# Side-chain swaps in an antibody Fv against thiosulfate sulfurtransferase

This site on thiosulfate sulfurtransferase from Magnetococcales posed a problem of mixed chemistry. Small hydrophobic side chains lay among acidic ones on and just beyond a helix, with a strand on one flank and a loop bearing proline and tryptophan on another. A binder had to cover the nonpolar surface while leaving the polar groups with partners or access to water.

Target sequence: MLPASPHSPSNPDLHHLTAVEAYAVVQDEQVMFIDIRTEMEHYYVGHPIGVYNVPWQDYPDFAINPDFLSEVEELAQRNQHIVLICRSGHRSIDAGNFLIQHGFQRVSHVTEGFEGDKNEKHQRGLINGWRQRGLPWMQC

Starting Fv: VH: EVQLVQSGAEVKKPGASVKVSCKASGYTFTHNISHWVRQAPGQGLEWIGGIITTINHTIYRRKFQGRVTMTADTSTSTVYMELSSLRSEDTAVYYCARSILHALQYWGQGTLVTVSS VL: DVQVTQSPSSLSASVGDRVTITCRSSQSLSLPNFVTFLSWYLHKPGKAPQLLIYEASKRASGVPDRFSGSGSGTDFTLTISSLQPEDFATYYCMQNLIFPSTFGQGTKVEIK

Here is the predicted structure of the unmutated complex.
Amino acid sequence: MLPASPHSPSNPDLHHLTAVEAYAVVQDEQVMFIDIRTEMEHYYVGHPIGVYNVPWQDYPDFAINPDFLSEVEELAQRNQHIVLICRSGHRSIDAGNFLIQHGFQRVSHVTEGFEGDKNEKHQRGLINGWRQRGLPWMQC
Amino acid sequence: EVQLVQSGAEVKKPGASVKVSCKASGYTFTHNISHWVRQAPGQGLEWIGGIITTINHTIYRRKFQGRVTMTADTSTSTVYMELSSLRSEDTAVYYCARSILHALQYWGQGTLVTVSS
Amino acid sequence: DVQVTQSPSSLSASVGDRVTITCRSSQSLSLPNFVTFLSWYLHKPGKAPQLLIYEASKRASGVPDRFSGSGSGTDFTLTISSLQPEDFATYYCMQNLIFPSTFGQGTKVEIK
Repeated sequence: MLPASPHSPSNPDLHHLTAVEAYAVVQDEQVMFIDIRTEMEHYYVGHPIGVYNVPWQDYPDFAINPDFLSEVEELAQRNQHIVLICRSGHRSIDAGNFLIQHGFQRVSHVTEGFEGDKNEKHQRGLINGWRQRGLPWMQC
Repeated sequence: EVQLVQSGAEVKKPGASVKVSCKASGYTFTHNISHWVRQAPGQGLEWIGGIITTINHTIYRRKFQGRVTMTADTSTSTVYMELSSLRSEDTAVYYCARSILHALQYWGQGTLVTVSS
Repeated sequence: DVQVTQSPSSLSASVGDRVTITCRSSQSLSLPNFVTFLSWYLHKPGKAPQLLIYEASKRASGVPDRFSGSGSGTDFTLTISSLQPEDFATYYCMQNLIFPSTFGQGTKVEIK
């Protein structure tokens, strides 16, 4: 009978990086940097320079991408360090844990994301985030 | 207040290794990358590499690749730089530094390493 | 690697003089978000380097206002508006946009 416990100690933990730490890490050509936001967020909001886009969820229905695992496998081997970024660090937790469950040995995510957290007025980009930190980015 | 305290001066023979320590106190939570910089006599400052201590990710300048190893002990807030296969041109003062955003705000006092036969 | 070149390599000046040191990088250090990845350091023999200027123009805490930085893109300047006896040192610019981080070769300022 297989155990159903989600707390198995055999899985590596997801690592949490600040945006500045992640920028230092991803300058290593052996590290795979993946934007897991929607294609529209990647192009129109903007994205870090040097990132690959593999959406965890995408429009029109915002469902989990059924090809997420196979698309990441085309970019990275199980022993390669993967760094994930999303809008504000929430989707990347789910996607990161998914990759760890599928045998990826070293997965980190950018805790503050690309746009960062909303302030009290529901505005992003004023508290934290890749773009707020002045790190290299572009848009269409 | 952040302080970086380095280990004492070393005298080594060519071909040996040296391991310099850098202990931090007064930790800040922003941008925790540890850097190593050296200055040989009569020369300018030269960046050697850096380490992100939470994940042990290292970045080395190409000329030191294969001879330098940077490690960290998070329980003691100490980072280490080990340089192997020492040559006379490795004689220098070695500094640890910590960056805030993109500048080296905090510096250790320096460690003189002398390589002589 | 990003090359960073300082000019002059050395200079002699009197107390009270205005001193200007330039730094040129092989590629732009300024980004569309206007953050600039250039900093300036003061280094005296026997002491650790000291951060003077970060993000090209922002003075670090405790640095006297006679020190100022300017420039963008590839060309940067450190200015000491009125040189003091304690300003005898070697000055370095550094880029930290792309690893390896690189320093200029240094400018030695000698006070007559």

All structures and binding outcomes here were computed, and none was checked by experiment. Numbering runs sequentially along each chain and follows no antibody scheme. Binder residues are marked heavy or light, and each mutant was compared with the parent, meaning the best design at that point.

## Heavy H57V and heavy I59F

The first mutant combined heavy H57V with heavy I59F, both in CDR-H2, and scored below the parent. Heavy H57 had rested against target V25 and D28, and heavy I59 against target A24. The mutant could not be placed reliably, so its contacts were unknown. Removing a polar group beside an aspartate may have hurt, as may adding a rigid ring beside the helix, but the two effects could not be separated.

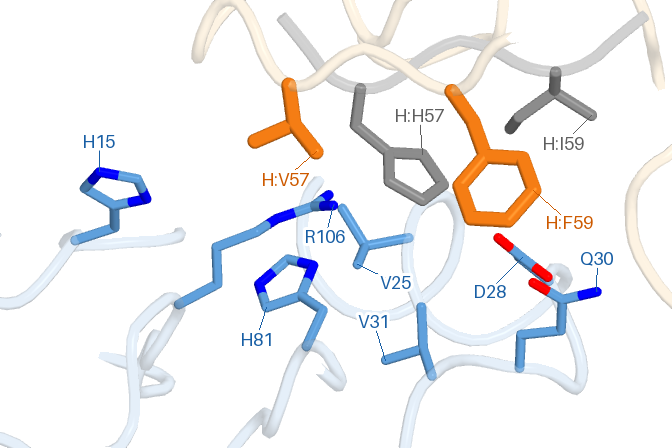
Heavy H57V and I59F, with old side chains in gray, new ones in orange, and target residues including V25, D28 and R106 in blue. Only one of the repeated predictions is pictured each time, with dashes for its possible hydrogen bonds; a bond that most other predictions lack is treated as absent in the text.

## Light L31I

Light L31I, in CDR-L1, was predicted to diminish binding. The leucine had lain against target P136, and no dependable binding geometry emerged for the isoleucine mutant. Isoleucine has the same size as leucine but branches closer to the backbone, which may have restricted the shape of the loop.

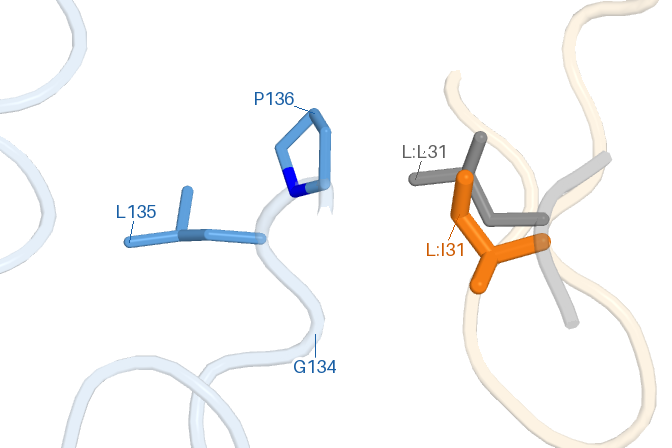
Light L31I, overlaid on the parent's pose beside target G134, L135 and P136.

## Heavy I52F and light L97I

With heavy I52F and light L97I together, predicted binding was reduced. Heavy I52, in CDR-H2, had contacted target E21, while light L97, in CDR-L3, had used its backbone to hydrogen-bond with target Y23 and Q27. The mutant's placement was uncertain. The phenyl ring may have been too bulky for its position, or the new branching in CDR-L3 may have disturbed that backbone; neither swap could be blamed alone.

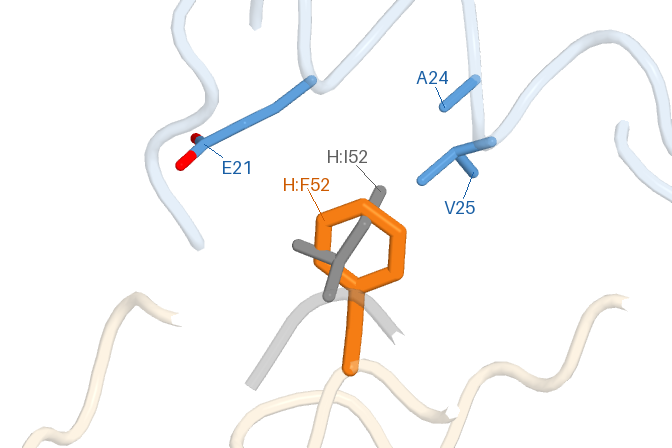
Heavy I52F with target E21, A24 and V25.

## Heavy I33V and heavy T54S

The pairing of heavy I33V in CDR-H1 with heavy T54S in CDR-H2 was predicted to be damaging. Heavy I33 had leaned on target E21, and heavy T54 had only grazed target L17 and E21. Each swap removed a single carbon, so the pair may have thinned the cover around that glutamate. No trustworthy model of the mutant complex was available to support this reading.

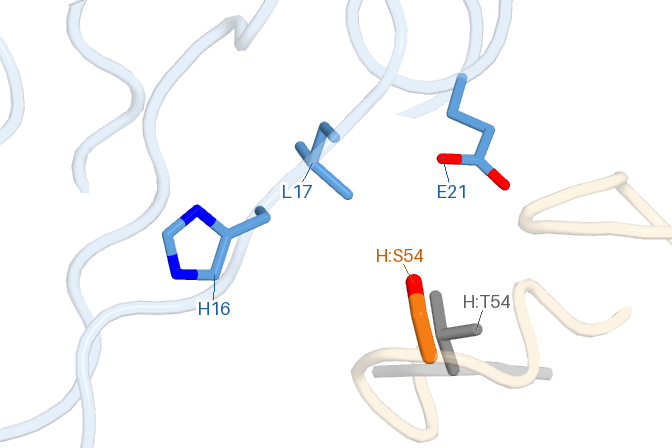
Heavy T54S near target H16, L17 and E21.

## Heavy I55R

Heavy I55R, in CDR-H2, scored below the parent. The isoleucine had sat against H15 and L17 on a target strand, whereas the arginine mutant had no well-defined position. A long, flexible, charged side chain was probably a poor substitute for compact hydrocarbon at this spot. The starting design remained the parent.

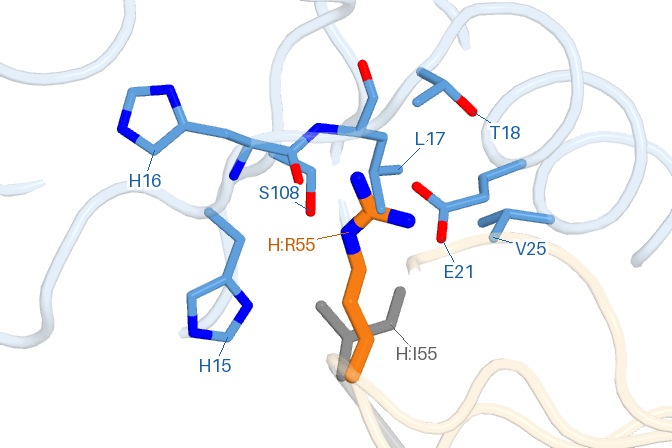
Heavy I55R, overlaid on the parent's pose among target residues including H15, L17, E21 and V25.

## Light F34A

Light F34A, in CDR-L1, was predicted to boost binding greatly, and this mutant became the parent. The phenylalanine had made no consistent contact with the target, but the alanine settled against target P136. Nearby, light P32 gained a main-chain hydrogen bond with the backbone of target W137 and came into contact with target M138.

The likeliest reading was that the large ring had kept CDR-L1 from lying close to the target loop. Backbone hydrogen bonds require a close, well-aligned approach, so removing an obstacle can add more contact than the side chain itself ever offered.

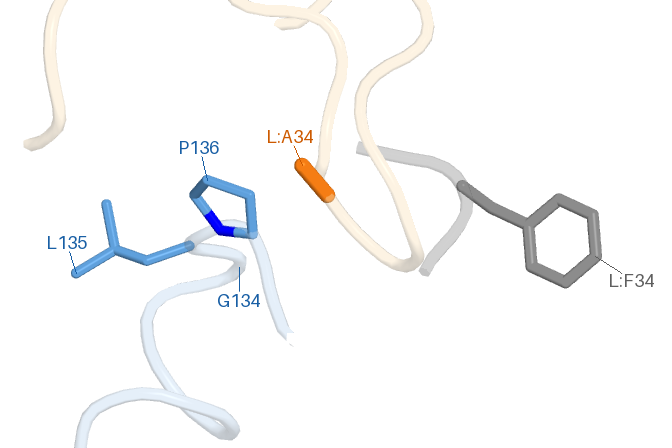
Light F34A beside target G134, L135 and P136, with the earlier binder overlaid on the mutant's pose.

## Heavy I52K

On the parent that now carried light A34, heavy I52K sharply reduced predicted binding. The isoleucine had pressed against target E21, and the lysine mutant yielded no credible complex. A nearby glutamate did not guarantee a useful salt bridge. Glutamate also has a nonpolar stem, and this position may have needed a short hydrophobic partner, with little room to accommodate lysine's length and charge.

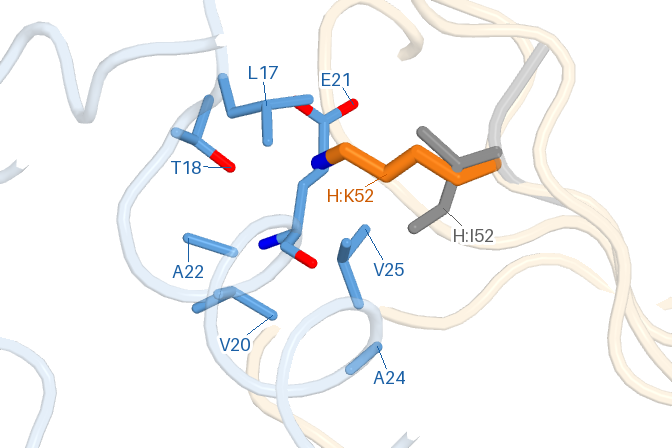
Heavy I52K, overlaid on the parent's pose near target residues including E21, A24 and V25.

## Heavy I52Y

The heavy I52Y mutant scored far below the parent. Where isoleucine had met target E21, tyrosine lay against target A24 and V25, and heavy I55 also picked up target V25. The added contacts did not translate into a better interface. The ring may have been too large to sit beside the glutamate, which would agree with the earlier mutant containing heavy I52F.

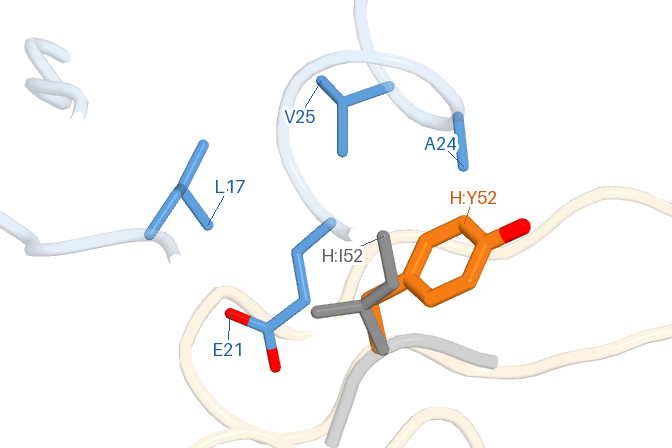
Heavy I52Y with target L17, E21, A24 and V25.

## Light V35P

Light V35P, in CDR-L1, was predicted to be severely damaging. In the parent, the valine touched target G134, and the two backbones shared a hydrogen bond. Proline lacks an amide hydrogen and constrains the chain, so it plausibly prevented this pairing, although the mutant's structure was too uncertain to show that directly.

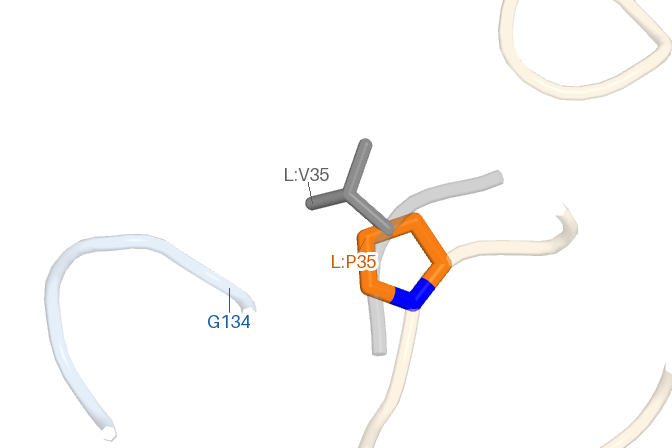
Light V35P with target G134.

## Heavy I55W

Heavy I55W was predicted to diminish binding greatly. Besides covering target H15 and L17, heavy I55 in this parent made a hydrogen bond from its backbone to target R106. The tryptophan mutant could not be positioned with confidence. Taken with the arginine result, this suggested limited space, since a large side chain failed whether it was charged or mostly nonpolar.

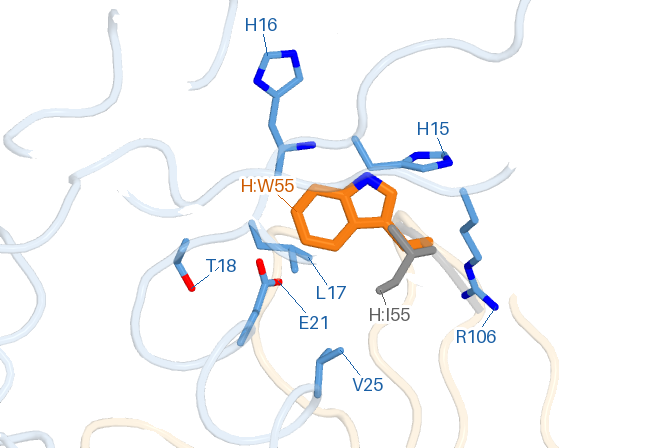
Heavy I55W, overlaid on the parent's pose among target residues including H15, L17, V25 and R106.

## Heavy S99Q

Predicted binding was improved by heavy S99Q, in CDR-H3, and the swap was carried forward with light F34A. The serine had made no lasting target contact, and the glutamine merely brushed target V20. The larger change appeared in CDR-H1, where heavy H31 gained contacts with target H16 and T18 and a hydrogen bond to target E21. The glutamine therefore seemed to act indirectly, perhaps by adjusting how the neighboring loop was presented.

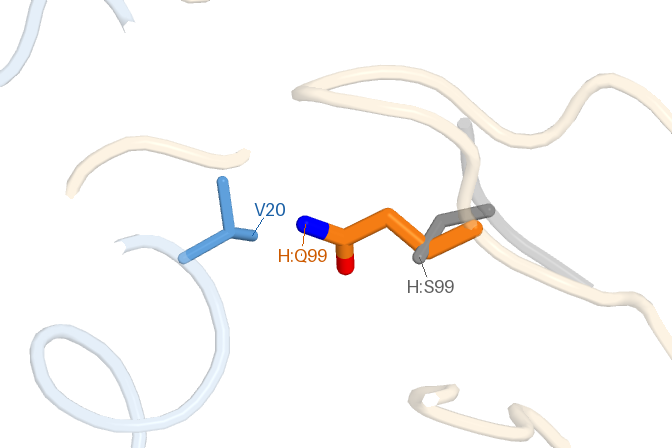
Heavy S99Q with target V20.

## Heavy L101I

Heavy L101I, in CDR-H3, left predicted binding essentially unchanged and was not adopted. Leucine and isoleucine each made only glancing contact with target V20 and R133. With so little of the side chain engaged, the location of its branch apparently mattered little.

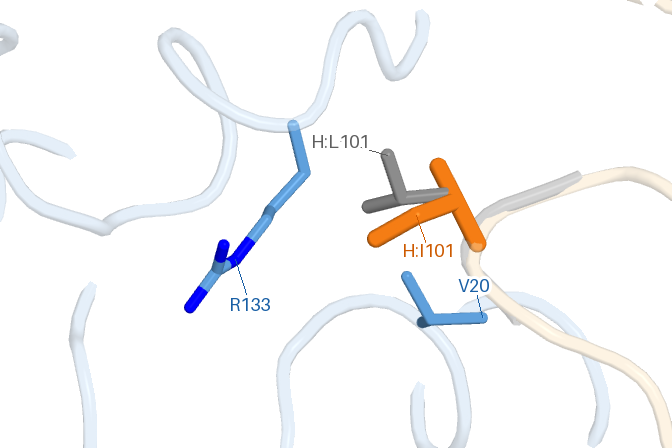
Heavy L101I near target V20 and R133.

## Light N33D

The light N33D mutant scored below the parent. This CDR-L1 asparagine had rested on target W137 and hydrogen-bonded to its backbone. Aspartate stayed against the tryptophan but bonded to it through its own main chain instead, and the backbone pairing between light P32 and target W137 disappeared. Farther away, heavy H31 lost target H16 and heavy N32 lost its backbone bond to target E21, although heavy H57 gained a hydrogen bond to target D28.

An asparagine side chain can donate a hydrogen bond, whereas a charged aspartate can only accept one. Losing that donor probably loosened the alignment of the two loops.

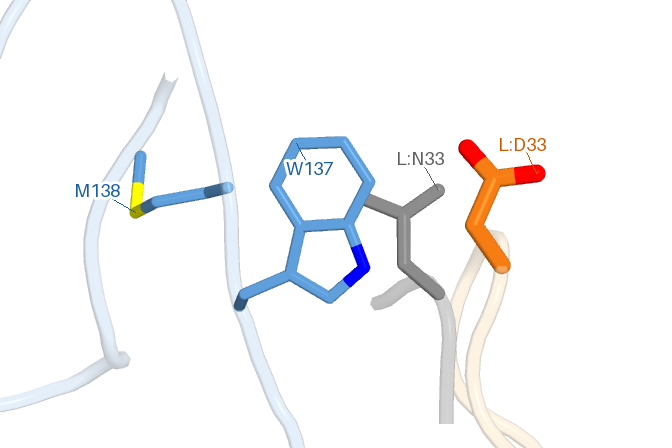
Light N33D beside target W137 and M138.

## Light P32H

Light P32H, in CDR-L1, was predicted to be tolerated, scoring about level with the parent, which was retained. Proline had contacted target I49 and M138, while histidine contacted target I49 and P136. Both kept the backbone pairing with target W137, which may have mattered more than the identity of the ring.

Elsewhere, heavy H57 gained a hydrogen bond to target D28. Heavy H31 parted from target H16, light L31 parted from target P136, and heavy N32 lost its backbone bond to target E21, all with no clear net effect.

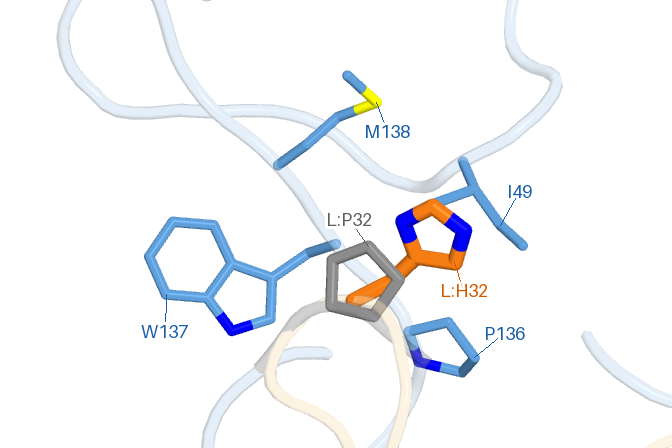
Light P32H with target I49, P136, W137 and M138.

## Heavy I55T and light N33D

Combining heavy I55T with light N33D reduced predicted binding by a wide margin. Heavy I55 had engaged target H15, L17, V25 and R106, and light N33 had held target W137. In the mutant, the Fv shifted on the target and neither new residue kept a stable contact. Heavy H31 also lost its hold on target H16, T18 and E21.

Light N33D alone had cost less on the same parent, so the threonine appeared to add to the harm, at least in this pairing. It may have been too small and polar for the patch that isoleucine covered.

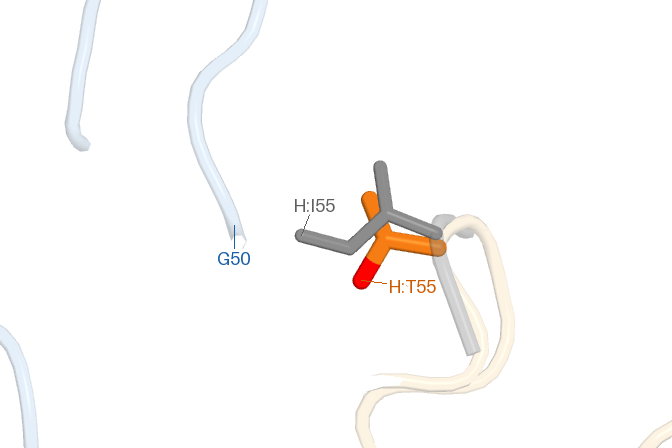
Heavy I55T and target G50, with the earlier binder overlaid on the mutant's pose.

## Heavy H31D and light L31G

With heavy H31D and light L31G, predicted binding was about unchanged, and the parent stayed as it was. Heavy H31 had contacted target H16, T18 and E21, hydrogen-bonding to the last. The aspartate instead bonded to target T18 and touched target V20, but brought its negative charge close to target E21. Light G31 gave up the leucine's contact with target P136 and only skimmed target G134.

New hydrogen bonds joined heavy N32 to target E21 and heavy H57 to target D28. Against those gains, heavy T54 lost its bond to target E21, heavy I55 left target V25, and heavy H102 left target L135. Gains and losses may have cancelled, so neither swap could be called neutral by itself.

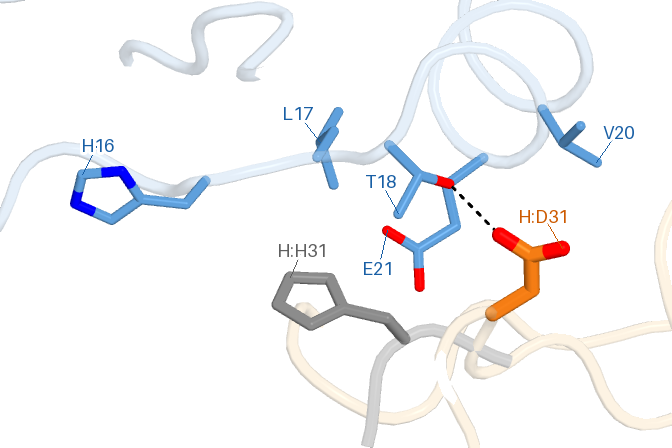
Heavy H31D with target H16, L17, T18, V20 and E21.

## Heavy H31D and heavy I52V

Heavy H31D together with heavy I52V was predicted to be advantageous, and both swaps were kept. The aspartate again traded the histidine's contacts for a hydrogen bond to target T18 and contact with target V20, this time without a close approach to the charge of target E21. Heavy V52 retained the isoleucine's contacts with target E21 and V25 but released target A24. Heavy H57 gained a hydrogen bond to target D28.

The smaller side chains may have let the heavy loops sit more comfortably on the helix, though neither was tested alone. The bond to target D28 was unlikely to be the whole explanation, because it had also appeared in mutants that scored level with or below the parent.

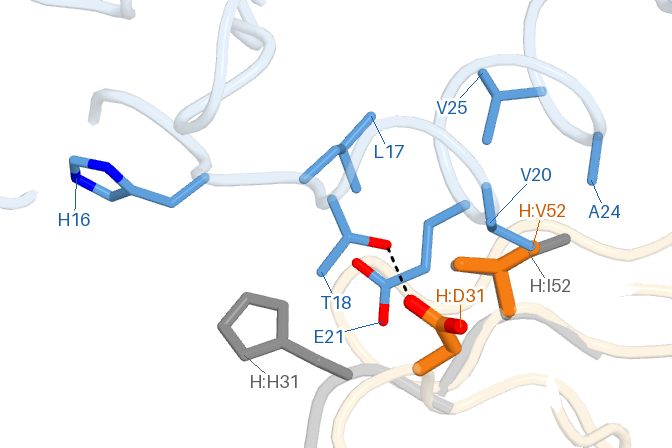
Heavy H31D and I52V among target residues including T18, V20, E21, A24 and V25.

## The design with light F34A and heavy S99Q, H31D and I52V

This last mutant was the best of the series. It scored far above the starting design, and its interface was modelled with confidence.

Final Fv: VH: EVQLVQSGAEVKKPGASVKVSCKASGYTFTDNISHWVRQAPGQGLEWIGGIVTTINHTIYRRKFQGRVTMTADTSTSTVYMELSSLRSEDTAVYYCARQILHALQYWGQGTLVTVSS VL: DVQVTQSPSSLSASVGDRVTITCRSSQSLSLPNAVTFLSWYLHKPGKAPQLLIYEASKRASGVPDRFSGSGSGTDFTLTISSLQPEDFATYYCMQNLIFPSTFGQGTKVEIK

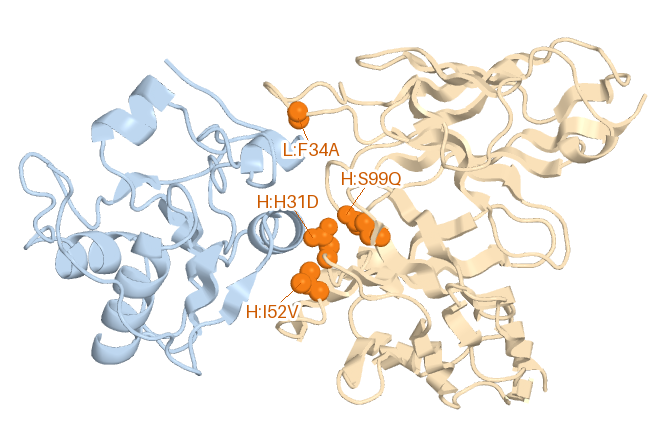
The whole final complex, with the target in pale blue, the binder in pale orange, and side chains that differ from the start as orange spheres.

## What this target wanted from a binder

Along the target loop from G134 to M138, the predictions favored a close backbone fit with CDR-L1. Light P32 and V35 paired with the target's main chain, light N33 offered a side-chain hydrogen bond, and a small residue at light 34 met target P136. Histidine was tolerated at light 32. The swaps to avoid were aspartate at light 33, phenylalanine at light 34, proline at light 35 and, at least in the starting design, isoleucine at light 31.

Over target L17, E21 and V25, the predictions favored compact aliphatic side chains. Heavy 55 did best with isoleucine, ahead of larger, charged or polar replacements. Heavy 52 suited valine or isoleucine, while mutants with lysine or an aromatic ring there scored lower. Polar partners surrounded this core: heavy D31, adopted jointly with heavy V52, met target T18, heavy T54 and the backbone of heavy N32 met target E21, and heavy H57 met target D28. Glutamine was preferred to serine at heavy 99, apparently as indirect support.

Heavy H102 against target R133 and L135, light F37 against target Y23 and L135, and the CDR-L3 backbone against target Y23 and Q27 completed the modelled interface, though none was probed alone. Overall, the predictions favored modest side chains that let the loops lie close, with hydrogen-bond partners for the target's polar groups and no added bulk at heavy 52 or 55.